The target is NarL, a two-component nitrate/nitrite response regulator from Streptomyces.

Target sequence, possibly a single domain: MHPSHAGDQRENGRRQPDFAALTRRETQVLALLASGQPNRSLARQLGISERTVRAHITSLTRKLGIPTRIEAALLAFQYRDTLSAP

Starting minibinder sequence: DPVDEAREMLKNGDIRLLKTVIAYLELMRALYIENKGKMSPKKYKRLMKRNARFYKQAKARLKALQ

Folding the sequences together gives this model.
Amino acid sequence: MHPSHAGDQRENGRRQPDFAALTRRETQVLALLASGQPNRSLARQLGISERTVRAHITSLTRKLGIPTRIEAALLAFQYRDTLSAP
Amino acid sequence: DPVDEAREMLKNGDIRLLKTVIAYLELMRALYIENKGKMSPKKYKRLMKRNARFYKQAKARLKALQ
Repeated sequence: MHPSHAGDQRENGRRQPDFAALTRRETQVLALLASGQPNRSLARQLGISERTVRAHITSLTRKLGIPTRIEAALLAFQYRDTLSAP
Repeated sequence: DPVDEAREMLKNGDIRLLKTVIAYLELMRALYIENKGKMSPKKYKRLMKRNARFYKQAKARLKALQ
């Protein structure tokens, strides 16, 4: 357990949002944010409610330490090859 | 609507946030163009006009802070 931030600001080839902290469902939602579609469309594609999509967005932004959905969408677009790759 | 969310962020004036908004507006413009055939001409025109307006505002605010 870390009593303080030891400062793991990786300059050595690490970029990194911590995508491993996301559940499978959160990763799916994140990847789809790159499409720019509203929550209703994401919900339809995923077969879940709009409220559930919103909850996933809230959770993934919190886990990634980013404050907004638009930042998540940009992150998803920037890393879309990583998010879609095995 | 994600573009309306970006509008709220234009008011903050933070350089980092404004760069984020600008990048997002560029992405959304490209997506509207790509999906032009999947929406009415009226909706397309409205979205593109709104995007251009916010883009100009974001660029102007960023320049003023730099």

All structures and outcomes described here are computed predictions, and none has been checked in an experiment.

## Trial 1: E5Q + Y24R

The starting design served as the first reference, the best binder so far. Its E5, on helix 1, grazed target R69 and I70, while Y24, on helix 2, lay against target I70, A73 and L74. Once E5Q + Y24R was in the sequence, predicted affinity was far lower.

The binder could not be placed reliably. Arginine probably suited that nonpolar patch poorly, but the two mutations' effects could not be separated.

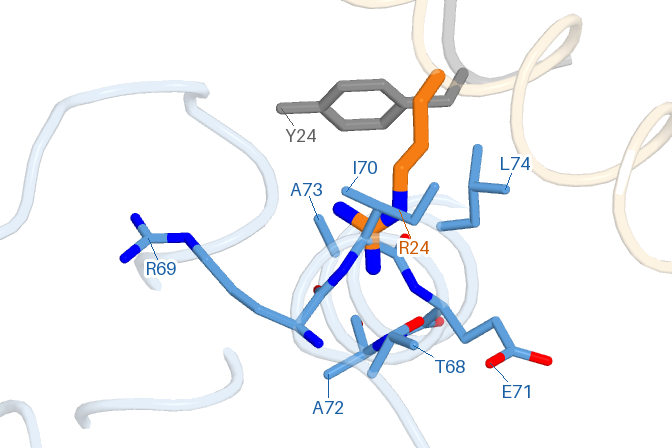
Y24R overlaid on the reference pose near target I70, A73 and L74, with the old side chain gray, the new one orange and target residues blue. These views use one predicted model apiece and draw its polar contacts as dashes; only those that persist from model to model count as bonds in the text.

## Trial 2: E5N

E5N alone put a shorter, neutral side chain where glutamate had brushed target R69 and I70. This binder was predicted to stick less well than the reference.

Its position on the target was uncertain. Glutamate's charge, reach or both may have mattered more than its light contacts suggested.

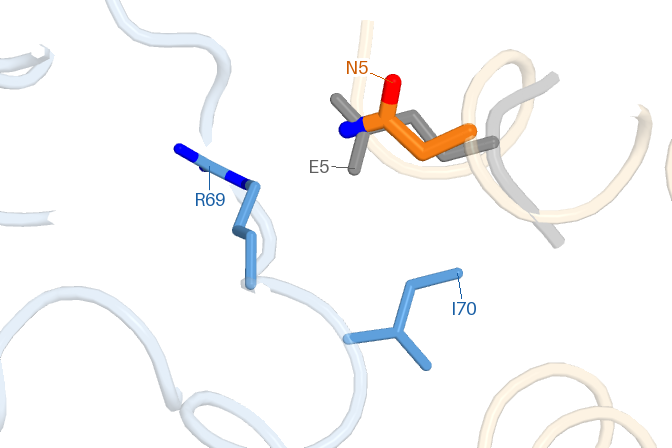
E5N beside target R69 and I70.

## Trial 3: A23V

A23V enlarged a helix 2 alanine that rested on target L74. The modelled interface was plausibly about as stable as before, and the reference stayed.

Valine met the same leucine, so the extra carbons apparently fitted without adding anything useful.

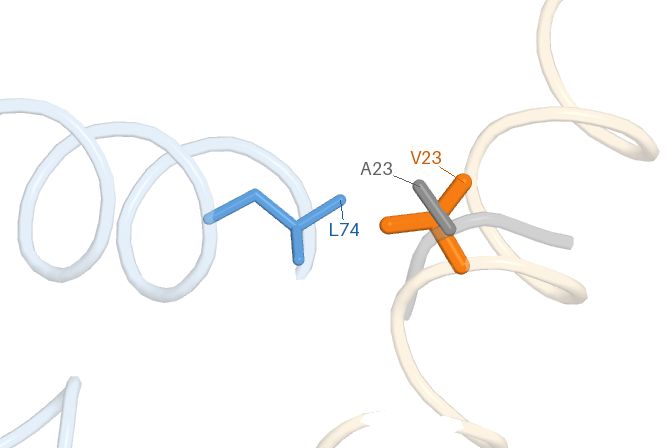
A23V next to target L74.

## Trial 4: E5R

E5R reversed the charge of the binder glutamate lying near target R69 and I70. The predicted complex was likely much looser than with the reference.

No dependable binding geometry emerged. Repulsion between the new arginine and target R69 was a reasonable explanation.

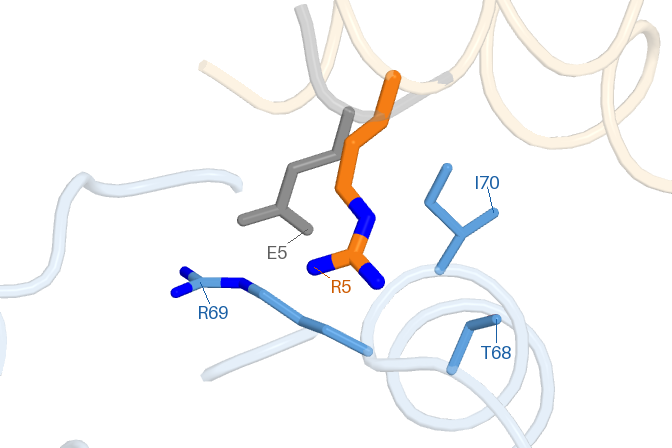
E5R with target T68, R69 and I70.

## Trial 5: E5K

E5K placed a flexible lysine at the same site, where glutamate skimmed target R69 and I70. With it in the sequence, computed affinity fell sharply.

The binder's placement was again unresolved. Both positive residues fared worse against the reference than neutral asparagine had, suggesting a preference for negative charge here.

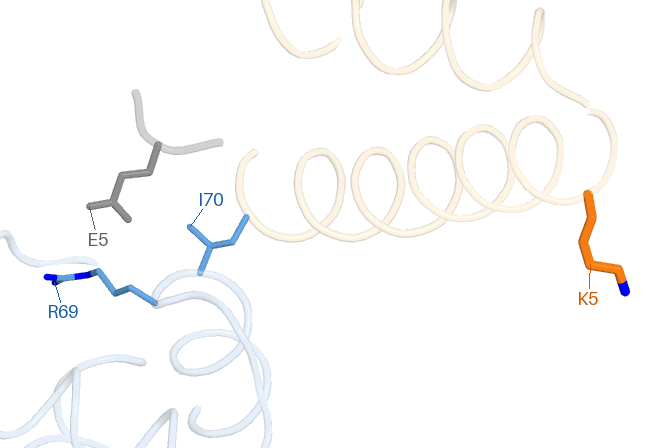
E5K superimposed on the reference pose, beside target R69 and I70.

## Trial 6: T20V

T20V exchanged a hydroxyl for a methyl group on helix 2, where threonine leaned on target E71. The binder bearing it was expected to stick better than the reference, and replaced it.

Valine contacted target I70 as well as E71, and binder R16 gained a salt bridge to E71. A similarly shaped but nonpolar side chain probably sat more comfortably beside the target isoleucine.

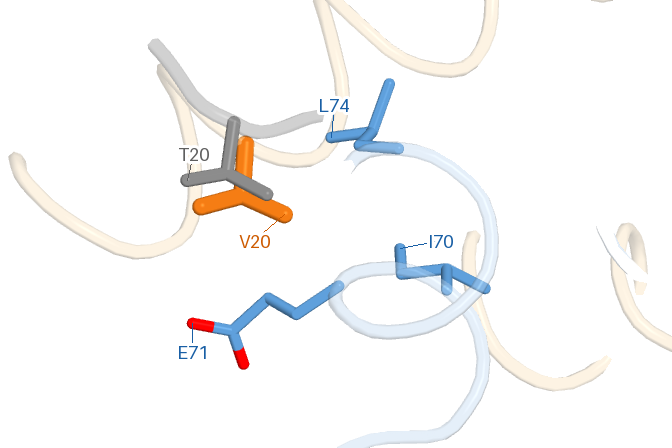
T20V among target I70, E71 and L74.

## Trial 7: V21L

V21L lengthened the next residue on helix 2, which had no consistent target contact. The interface was plausibly more stable in the prediction, and V21L joined T20V in the reference.

Leucine only brushed target I70. Elsewhere, binder E5 gained contact with target T68 and a hydrogen bond to the I70 backbone, while binder Y24 renewed its contact with target L74. The benefit may have come from better seating of both helices.

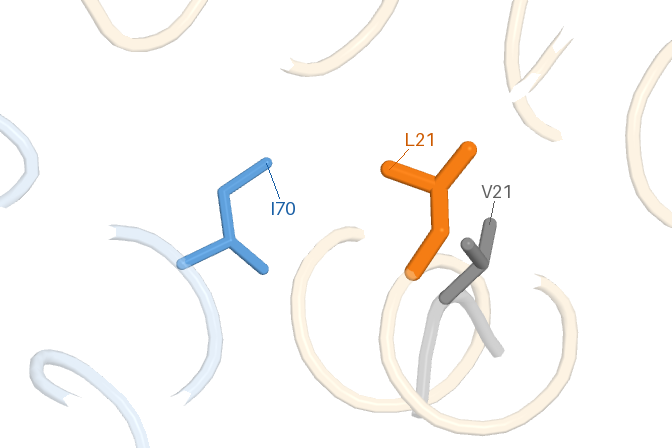
V21L near target I70.

## Trial 8: D1S + E5D

D1S + E5D altered two acidic binder residues. The N-terminal D1 lightly touched target P38, N39 and R69. E5 lay against target T68, R69 and I70, hydrogen bonding to the backbone of the latter two. The modelled complex was likely far looser than with the reference.

Serine made no lasting contact, and aspartate kept only its contact with I70, without the hydrogen bonds. Aspartate, one carbon shorter, probably could not reach the backbone, although D1S might also have contributed.

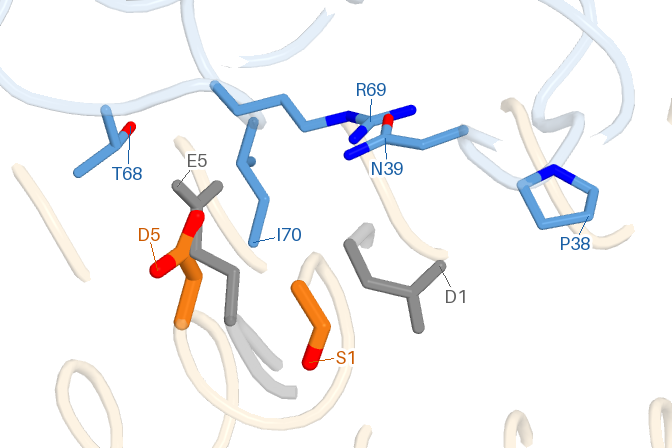
D1S + E5D with target P38, N39, T68, R69 and I70.

## Trial 9: L21F

L21F introduced an aromatic ring where the binder's leucine just reached target I70. Once it was in place, expected affinity was much lower.

There was no trustworthy pose to inspect. Since leucine had improved on valine, the site may have had room for a longer aliphatic chain but not a broad, rigid ring.

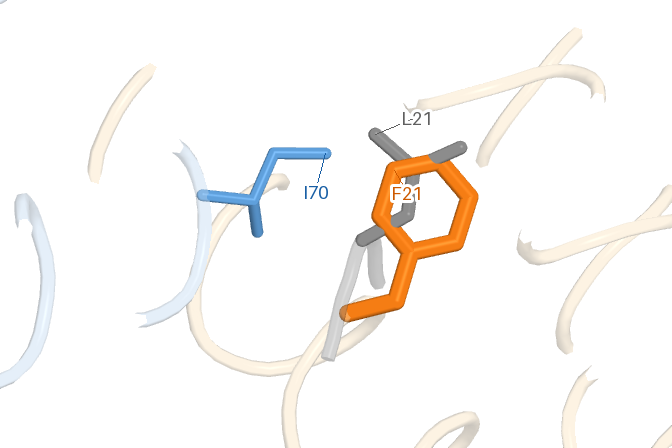
L21F beside target I70.

## Trial 10: D1S + M28L

D1S + M28L replaced the terminal aspartate that skirted target P38, N39 and R69, along with a helix 2 methionine resting on target G36. This binder was predicted to hold on more weakly than the reference.

Serine had no steady partner, and leucine only grazed G36. Methionine's length may have helped it reach a glycine, which offers only backbone, but neither mutation was tried alone.

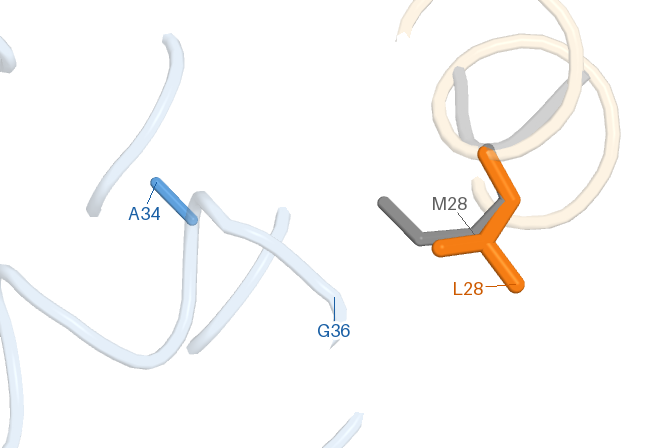
M28L near target A34 and G36.

## Trial 11: Y24V

Y24V put a small, branched residue in place of the binder tyrosine that covered target I70, A73 and L74. The computed interface was plausibly far less stable.

No clear docking arrangement remained. Nonpolar character alone seemed insufficient, probably because valine could not span the patch as the ring had.

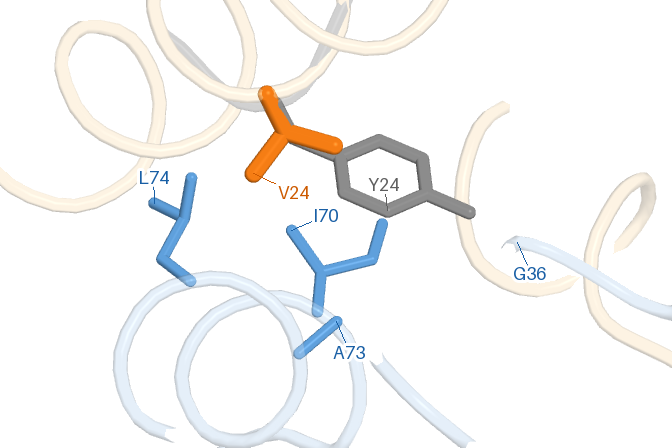
Y24V laid onto the reference pose, with target G36, I70, A73 and L74.

## Trial 12: A6Q + L27W

A6Q + L27W enlarged a residue on each binder helix. A6 had made glancing contact with target I70, and L27 had sat against target F77. The resulting complex was predicted to be much looser than with the reference.

Glutamine pressed against I70 and tryptophan spread over target A34, A73, L74 and F77, while binder A23 lost its contact with L74. Despite the new contacts, bulk from either mutation may have disturbed the fit.

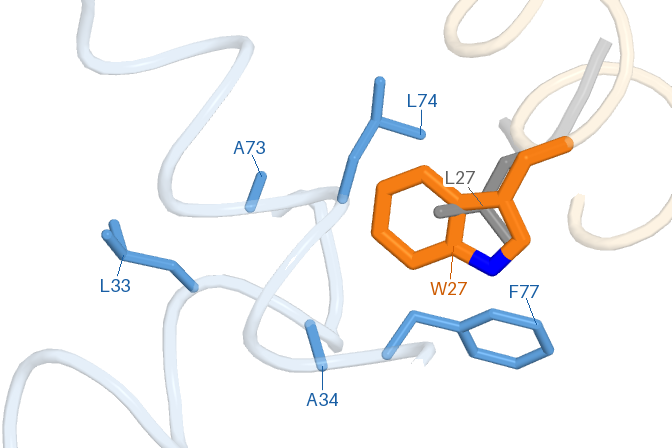
L27W among target L33, A34, A73, L74 and F77.

## Trial 13: D1R

D1R reversed the charge of the binder's first side chain, which lay at the fringe of target P38, N39 and R69. With it in the sequence, predicted affinity was essentially unchanged, and the mutation was not kept.

Arginine found no persistent partner, suggesting that aspartate's light contacts had contributed little.

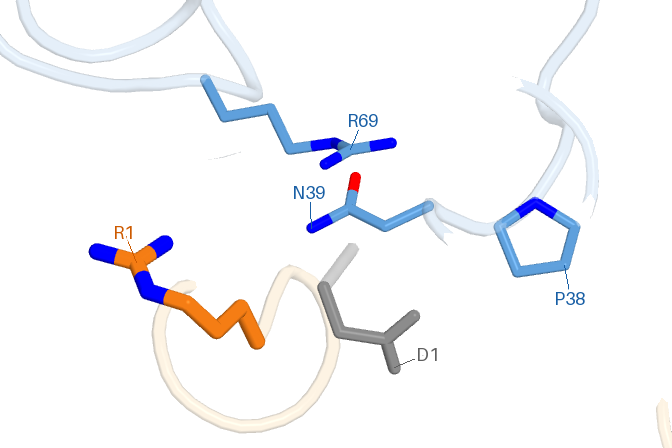
D1R with target P38, N39 and R69.

## Trial 14: S40G

S40G removed the side chain of a binder loop residue with no regular target contact. This binder was expected to stick about as well as the reference, which was retained.

Glycine did not engage the target either, and the loop apparently tolerated the added flexibility.

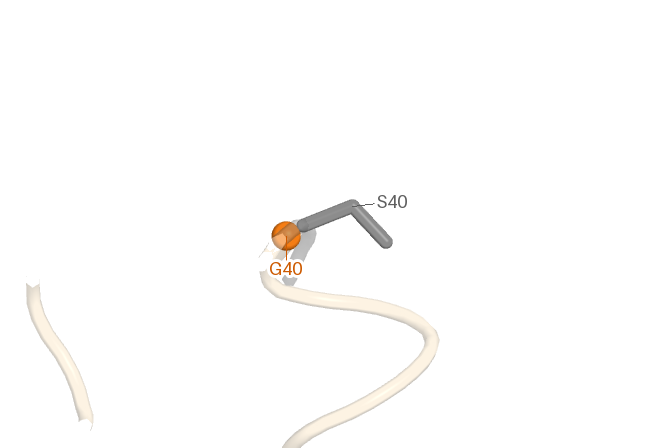
S40G, with no target residue close enough to draw.

## Trial 15: L10I

L10I moved the branch point of a helix 1 side chain that had no sustained contact with the target. The modelled interface was plausibly more stable, so L10I entered the reference.

Isoleucine also stayed off the target, and the contacts did not explain the gain. Altered packing within the binder was one possibility.

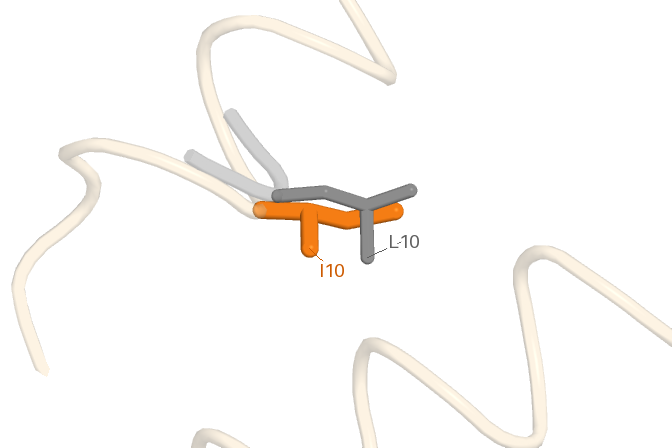
L10I, with no target residue within drawing range.

## Trial 16: L17Y

L17Y brought a larger, partly polar ring to helix 2, where leucine had skimmed target P67 and T68. The computed complex was likely looser than with the reference.

Tyrosine settled against P67 but no longer touched T68. Aromatic rings often pair well with proline, but accommodating this one may have cost more than the contact returned.

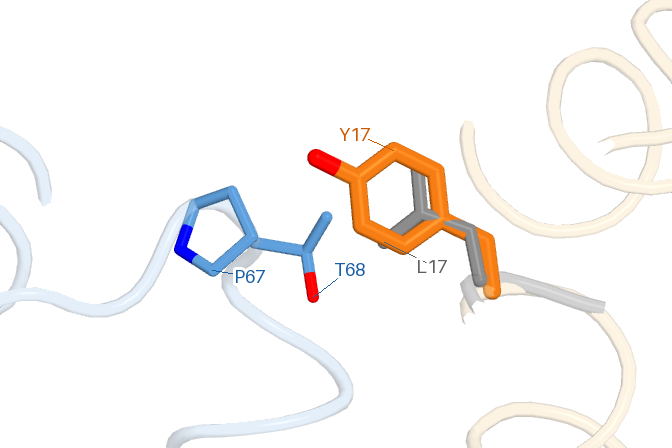
L17Y beside target P67 and T68.

## Trial 17: D1T + M9I

D1T + M9I changed the aspartate that brushed target P38, N39 and R69, and a helix 1 methionine lying against target I70. Once both were in the sequence, predicted affinity was higher, and the pair was carried forward.

Threonine made no stable contact and isoleucine only grazed I70, so the contacts offered no clear reason. Neither mutation could be credited individually.

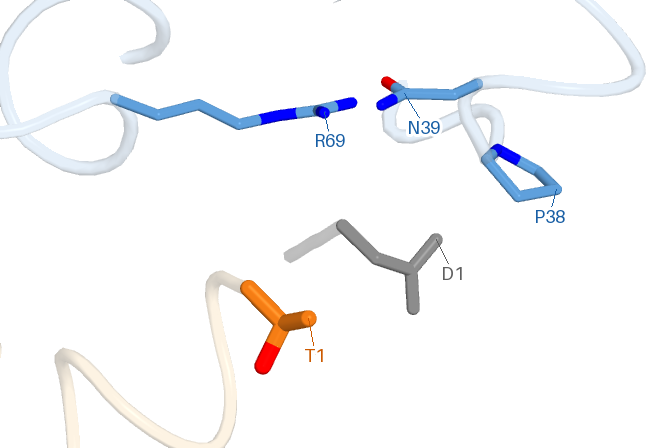
D1T with target P38, N39 and R69.

## Trial 18: E5D

E5D, now on its own, shortened the glutamate that nestled against target T68, R69 and I70 and hydrogen bonded to the R69 and I70 backbone. This binder was predicted to stick far less well than the reference.

Aspartate touched only I70 and made neither hydrogen bond, and binder L31 lost contact with target S35. With charge preserved, the likely problem was reach.

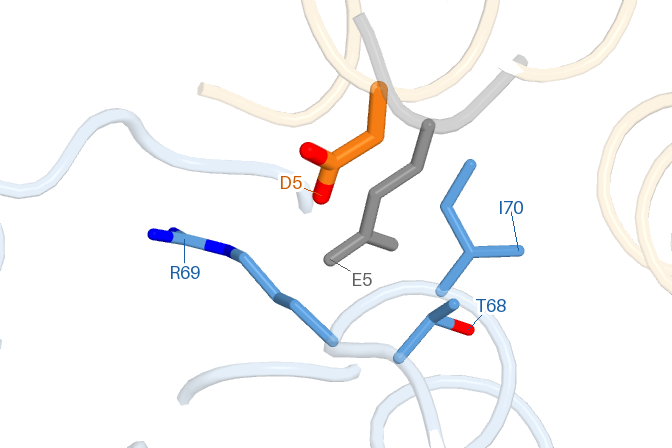
E5D next to target T68, R69 and I70.

## Trial 19: V20I

V20I added one carbon to the binder valine seated against target E71 and L74. The predicted interface was plausibly much less stable.

Isoleucine kept the contact with E71 but lost L74. Together with threonine's result, this suggested a site that favored a nonpolar residue but had little spare room.

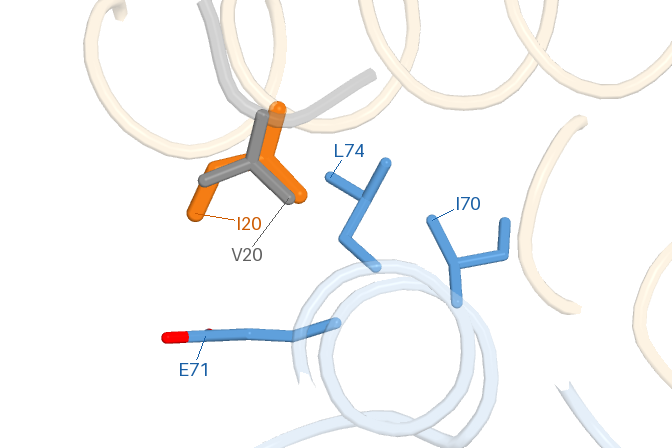
V20I among target I70, E71 and L74.

## What this target wants

The best design came from trial 17 and carried D1T + M9I + L10I + T20V + V21L. It was predicted to bind far better than the start, with a confidently modelled interface.

Final sequence: TPVDEAREIIKNGDIRLLKVLIAYLELMRALYIENKGKMSPKKYKRLMKRNARFYKQAKARLKALQ

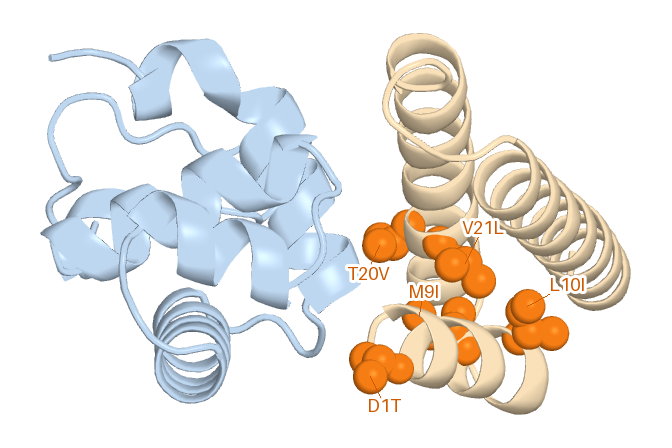
The whole final complex, with the target pale blue, the binder pale orange and side chains that differ from the start as orange spheres.

The predictions favored glutamate at binder position 5, apparently for both its negative charge and its reach to the backbone of target R69 and I70. Shorter or positive replacements all did worse. Binder P2 also lay against target R69, and binder R16 formed a salt bridge with target E71.

Along helix 2, they favored closely sized, largely nonpolar side chains: valine at 20 against target E71 and L74, leucine at 21, alanine or valine at 23 against target L74, and tyrosine at 24 across target I70, A73 and L74. Binder L27, M28 and L31 completed the surface, meeting target F77, G36 and S35 respectively.

Binder positions 1 and 40 tolerated change. The predictions argued against shrinking Y24, enlarging V20, or placing the tested aromatic rings at 17 and 21. On this surface, they favored side chains that fitted over those that simply touched more of the target.